# Tuning a nanobody against ParE

The target was the plasmid stabilization system protein ParE, from unclassified Parabacteroides.

Target sequence: MARRIVWTQNANLTLKDTLLYFRKRNGNNKYSRQLYDKFNEILLLVAQSPTIGGQTEIDNVRYIIPHPDYMIFYQYDTRKITVLTLWDCRQDPNRLKTKNS

Starting nanobody, numbered sequentially along the chain: QVQLVESGGGLVQPGGSLRLSCAASGFISKNGVIGWYRQAPGKQRELVARFPGGRIPKYADSVKGRFTISGDNAKNTVYLQMNSLKPEDTAVYYCNARQLDLRDLGESYSYWGQGTQVTVSS

All structures and outcomes here are computed predictions, untested by experiment.

## The CDR2 and CDR3 contacts

P52F/L105S lowered predicted affinity relative to the starting design, the first baseline. Pro52 in CDR2 had rested against the target's Met71 and Cys89, and Leu105 in CDR3 against its Leu84 and Thr85. The mutant could not be placed reliably, so crowding by phenylalanine and lost hydrophobic contact with serine are only guesses.

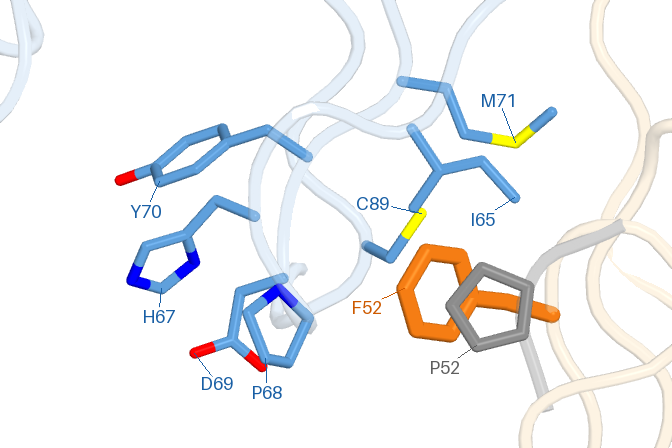
P52F, with the old side chain gray, the new one orange and target residues, including Met71 and Cys89, blue. Here and below, any dashes link polar atoms that lie close in one sampled model; the discussion ignores those that don't recur across predictions.

N96H/L100Y, modelled against the target, showed a large loss in affinity. In CDR3, Asn96 had touched the target's Pro93, and Leu100 its Phe73 and Trp87. That aromatic surface may not accommodate a bulky, polar-tipped tyrosine, but no dependable binding pose emerged to confirm it.

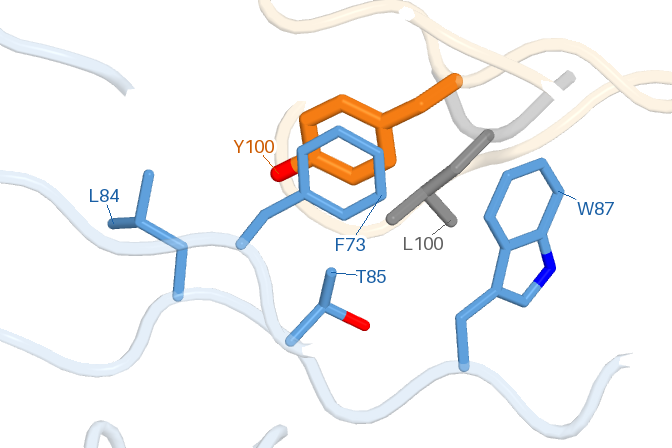
L100Y beside the target's Phe73 and Trp87.

In silico, P52L/E107I raised affinity and became the baseline. Leu52 kept proline's contacts and also reached the target's Ile65, Pro68 and Asp69, suggesting that it better filled this largely hydrophobic pocket. In CDR3, Ile107 gave up glutamate's salt bridge to the target's Lys97 and found no lasting partner.

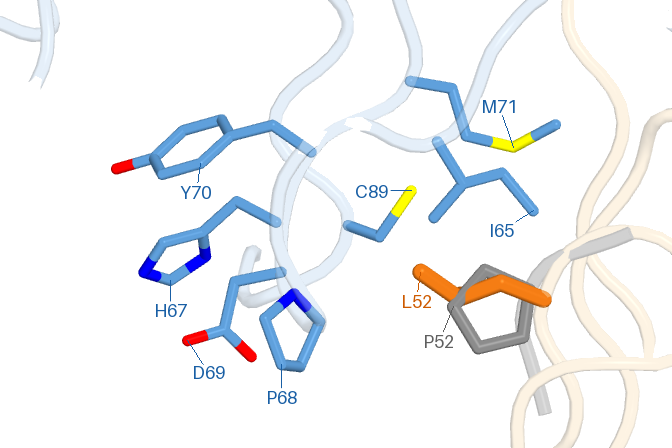
P52L among the target's Ile65, Pro68, Met71 and Cys89.

## CDR1 and the neighboring loops

N31S/G106S improved predicted affinity and was carried forward. Ser31 in CDR1 stayed against the target's Tyr63 and Phe73 but left its Thr56. The smaller side chain perhaps let the loop settle, since the binder's Lys30 now met the target's Gln55 and Thr56, and Phe27 its Glu57. In CDR3, Ser106 grazed the target's Asn100, where glycine had made no steady contact.

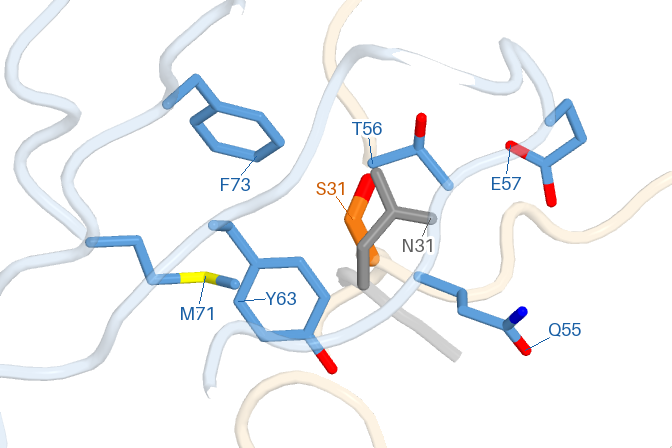
N31S near the target's Thr56, Tyr63 and Phe73.

S29H/R55W came out with a loss in computed affinity. Histidine replaced Ser29's hydrogen bond to the target's Glu57 with simple packing on Thr56 and Glu57, and the new Phe27 and Lys30 contacts vanished. In CDR2, Trp55 lost arginine's contact with the target's Tyr63. Either change could have been responsible.

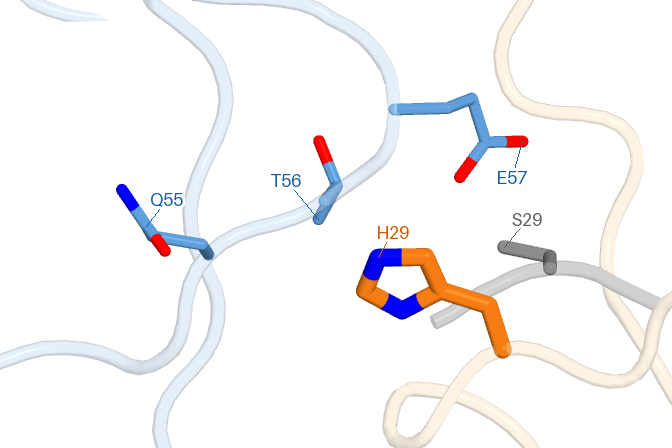
S29H beside the target's Thr56 and Glu57.

R50I/G53L, both in CDR2, was predicted to lower affinity sharply. Arg50 had formed a salt bridge with the target's Asp69 and hydrogen bonds to its Pro68 and Cys89 backbone, none of which an isoleucine side chain can make. Gly53's backbone had bonded to the target's Tyr63, where leucine may not fit. The mutant's pose was too uncertain to test either idea.

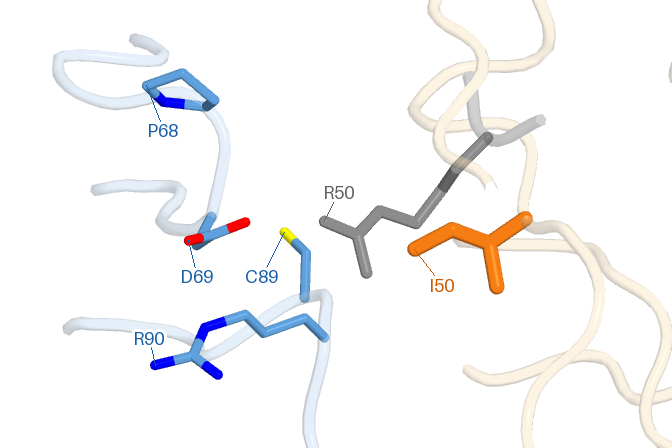
R50I near the target's Pro68, Asp69 and Cys89.

With S29D/L52I, predicted affinity fell. Asp29 hydrogen-bonded to the backbone of the target's Glu57 but brought two negative charges together, and the binder's Lys30 lost contacts nearby. Ile52 touched the same residues as leucine, making repulsion the likelier explanation.

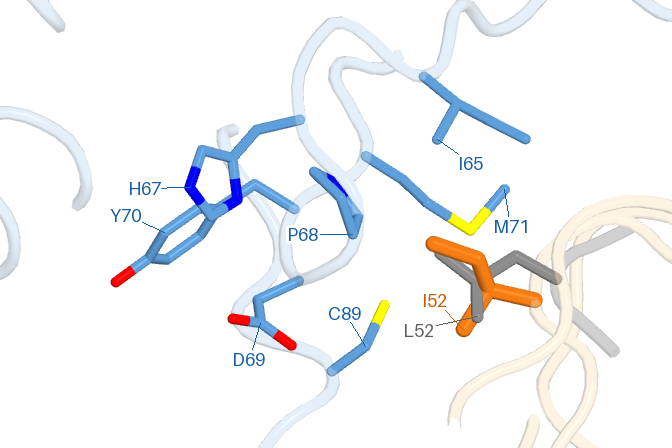
L52I among the target's Ile65, Pro68, Met71 and Cys89.

K30R/Y109W showed essentially no change in modelled affinity, and the baseline stayed. Arg30 kept the backbone hydrogen bond to the target's Glu57 but not lysine's packing along Gln55 to Glu57. In CDR3, Trp109 lost tyrosine's hydrogen bond to the target's Ser101. Those contacts may have mattered little, or the mutations offset each other.

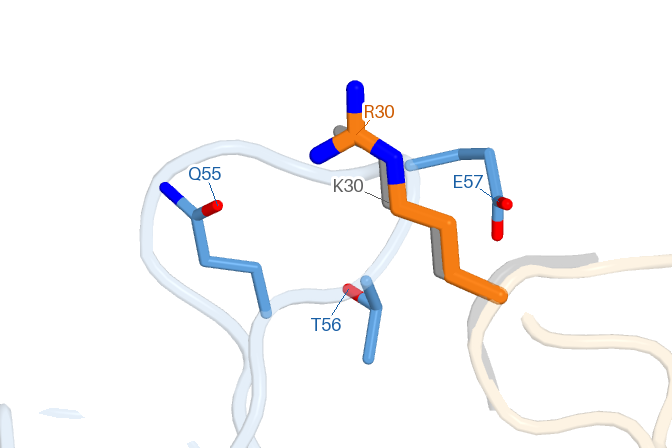
K30R beside the target's Gln55, Thr56 and Glu57.

## The loop flanks

In silico, G53A/Y109G lowered affinity. Ala53 leaned on the target's Tyr63 in place of glycine's backbone hydrogen bond, while Gly109 lost the bond to the target's Ser101. That second bond had gone without a net penalty in the previous mutant, which casts suspicion on alanine, although glycine could also have loosened CDR3.

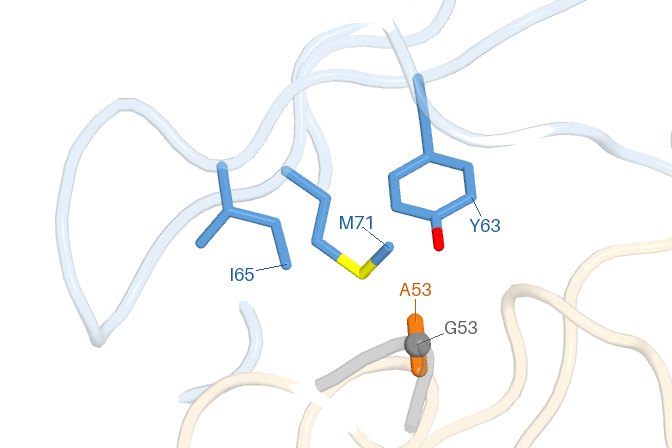
G53A near the target's Tyr63.

I28L/S108W also diminished predicted affinity. Residue 28 in CDR1 only brushed the target's Glu57, before and after. In CDR3, Trp108 pressed against the target's Trp87, Pro93 and Lys97, where serine had made only glancing contacts. The added packing leaves the decline unexplained.

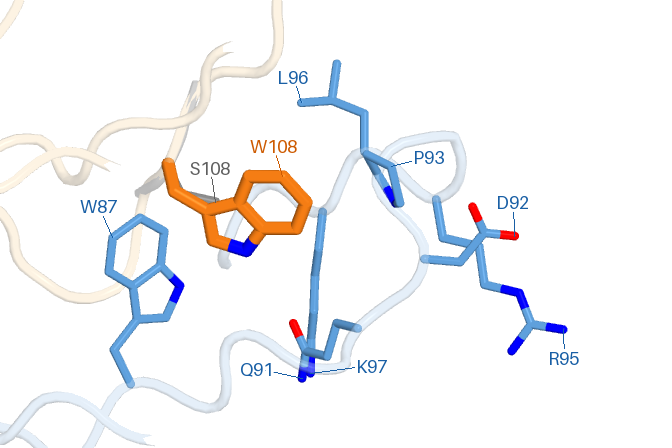
S108W among the target's Trp87, Pro93 and Lys97.

K30R/P57T gave a computed gain in affinity and became the baseline. This time Arg30 formed a salt bridge with the target's Glu57, a hydrogen bond to its Gln55 and a backbone bond to its Tyr63. The binder's residue 57, in CDR2, had no steady contact as proline or threonine. Since K30R had brought no gain alongside Y109W, Thr57 may have helped indirectly, or Trp109 may have masked a benefit.

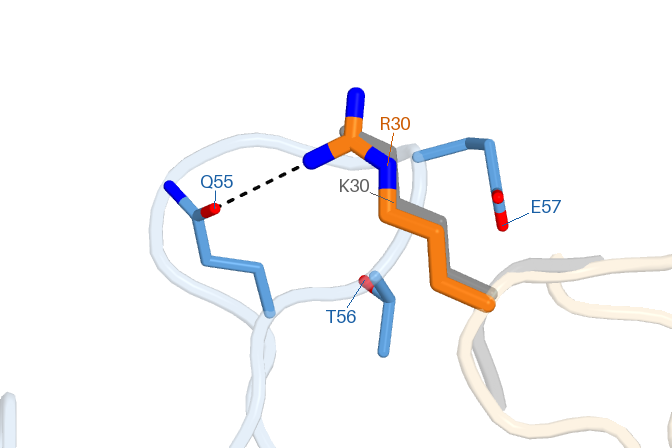
K30R next to the target's Gln55, Thr56 and Glu57.

## The pocket around the target's Met71

L52W/N96F was predicted to lower affinity. Trp52 lost leucine's contact with the target's Cys89, and the binder's Val33 parted from Met71, as though the large ring held the surfaces apart. Phe96 touched the target's Gln91, as asparagine had.

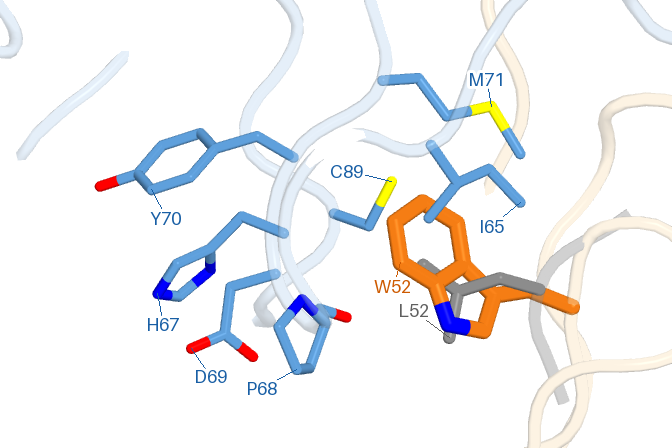
L52W among the target's Ile65, Pro68, Met71 and Cys89.

Under L52F/L105Y, modelled affinity declined. Phe52 retained the target's Ile65 and Pro68 but lost both Met71 and Cys89, again suggesting a poor aromatic fit. Tyr105 added the target's Phe73 to leucine's contacts, while the binder's Ser110 and Trp112 let go of the target's Gln91.

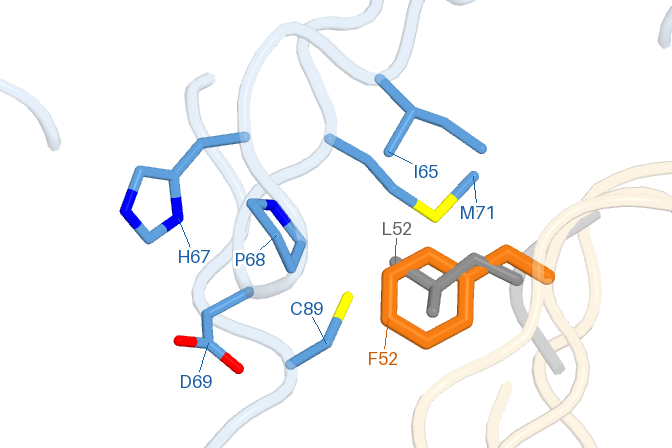
L52F near the target's Ile65, Pro68, Met71 and Cys89.

R50Q/L52W suffered a large loss in computed affinity. Neutral Gln50 bonded to the backbone of the target's Cys89 but forfeited the Asp69 salt bridge. Trp52 bonded to the target's Pro68 backbone and lost Ile65. The binder shifted, costing Arg30 several contacts. The drop exceeded that of the other Trp52 mutant, hinting that the charge mattered.

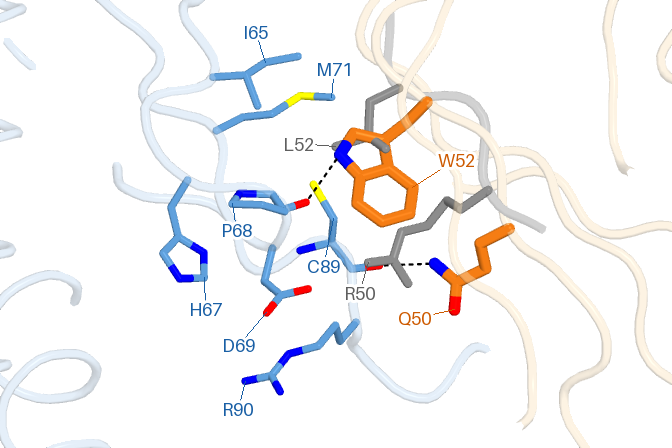
R50Q/L52W near the target's Pro68, Asp69, Met71 and Cys89.

In silico, R50K/L52M left affinity about the same and was not carried forward. Lys50 preserved the salt bridge to the target's Asp69 and the hydrogen bond to its Pro68 backbone. Flexible Met52 kept all of leucine's partners and added the target's Tyr70. Conserving positive charge and a nonaromatic hydrophobe apparently sufficed.

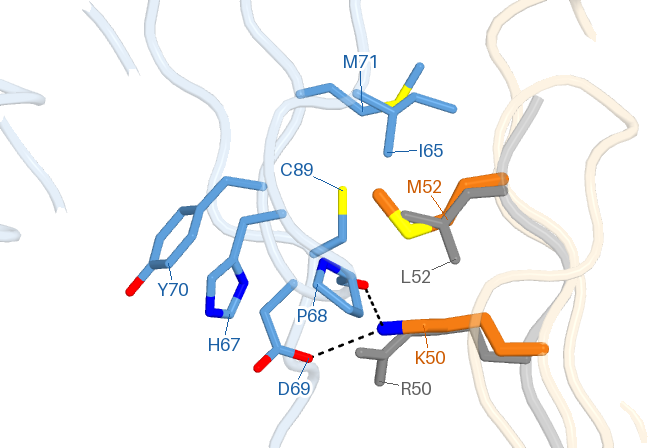
R50K/L52M near the target's Pro68, Asp69, Tyr70 and Met71.

## CDR3 and the target's tail

S106P/S110D reduced predicted affinity. Pro106 traded a faint contact with the target's Ser101 for packing on its Asn10. Asp110 lost serine's hydrogen bond to the target's Gln91 and the backbone bond to its Thr98. Those losses may explain the drop, though proline could also have distorted the loop.

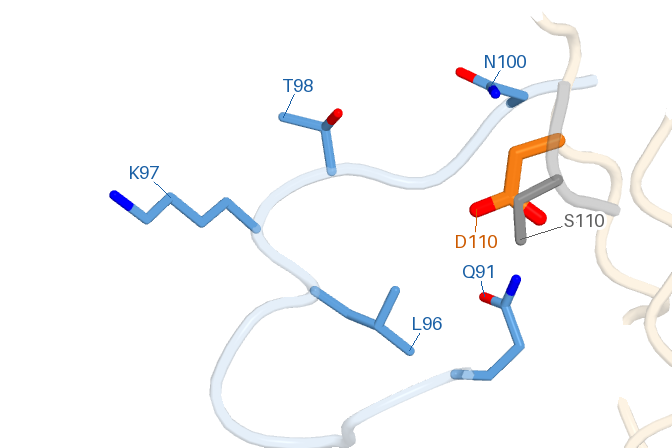
S110D near the target's Gln91 and Thr98.

## What ParE wants from a binder

The best design carried K30R/N31S/P52L/P57T/G106S/E107I. Its predicted affinity was far better than the start's, and its interface was modelled with confidence.

Final sequence: QVQLVESGGGLVQPGGSLRLSCAASGFISRSGVIGWYRQAPGKQRELVARFLGGRITKYADSVKGRFTISGDNAKNTVYLQMNSLKPEDTAVYYCNARQLDLRDLSISYSYWGQGTQVTVSS

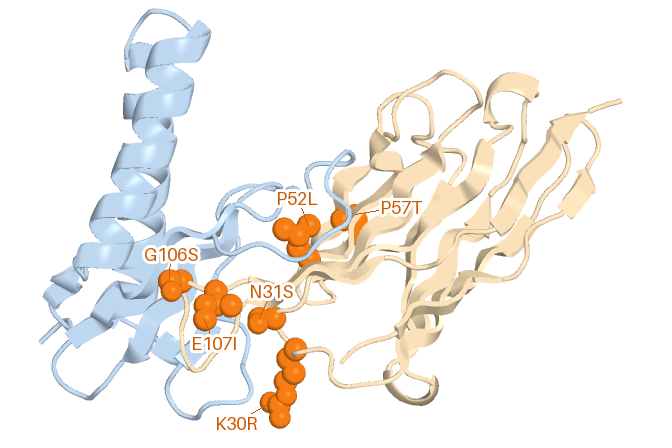
The final complex, with the target pale blue, the binder pale orange and side chains that differ from the start as orange spheres.

Mutations always came in pairs, so single-position preferences are inferences. In CDR2, the predictions favor a positive charge at 50 facing the target's Asp69, leucine or methionine at 52 against its Ile65, Pro68, Met71 and Cys89, and glycine at 53 beside its Tyr63. In CDR1, they favor small serines at 29 and 31 flanking an arginine that pairs with the target's Glu57.

In CDR3, they favor keeping Leu100 and Leu105 on the hydrophobic surface formed by the target's Phe73, Leu84 and Trp87, and Ser110 as a hydrogen-bond partner for its Gln91. The binder's Val33, Lys58, Arg98, Leu102 and Trp112 also carried the modelled interface but were never varied.

The predictions argue against aromatic rings at binder position 52, an uncharged residue at 50, aspartate at 29 or 110, and extra bulk at 53, 100 or 108.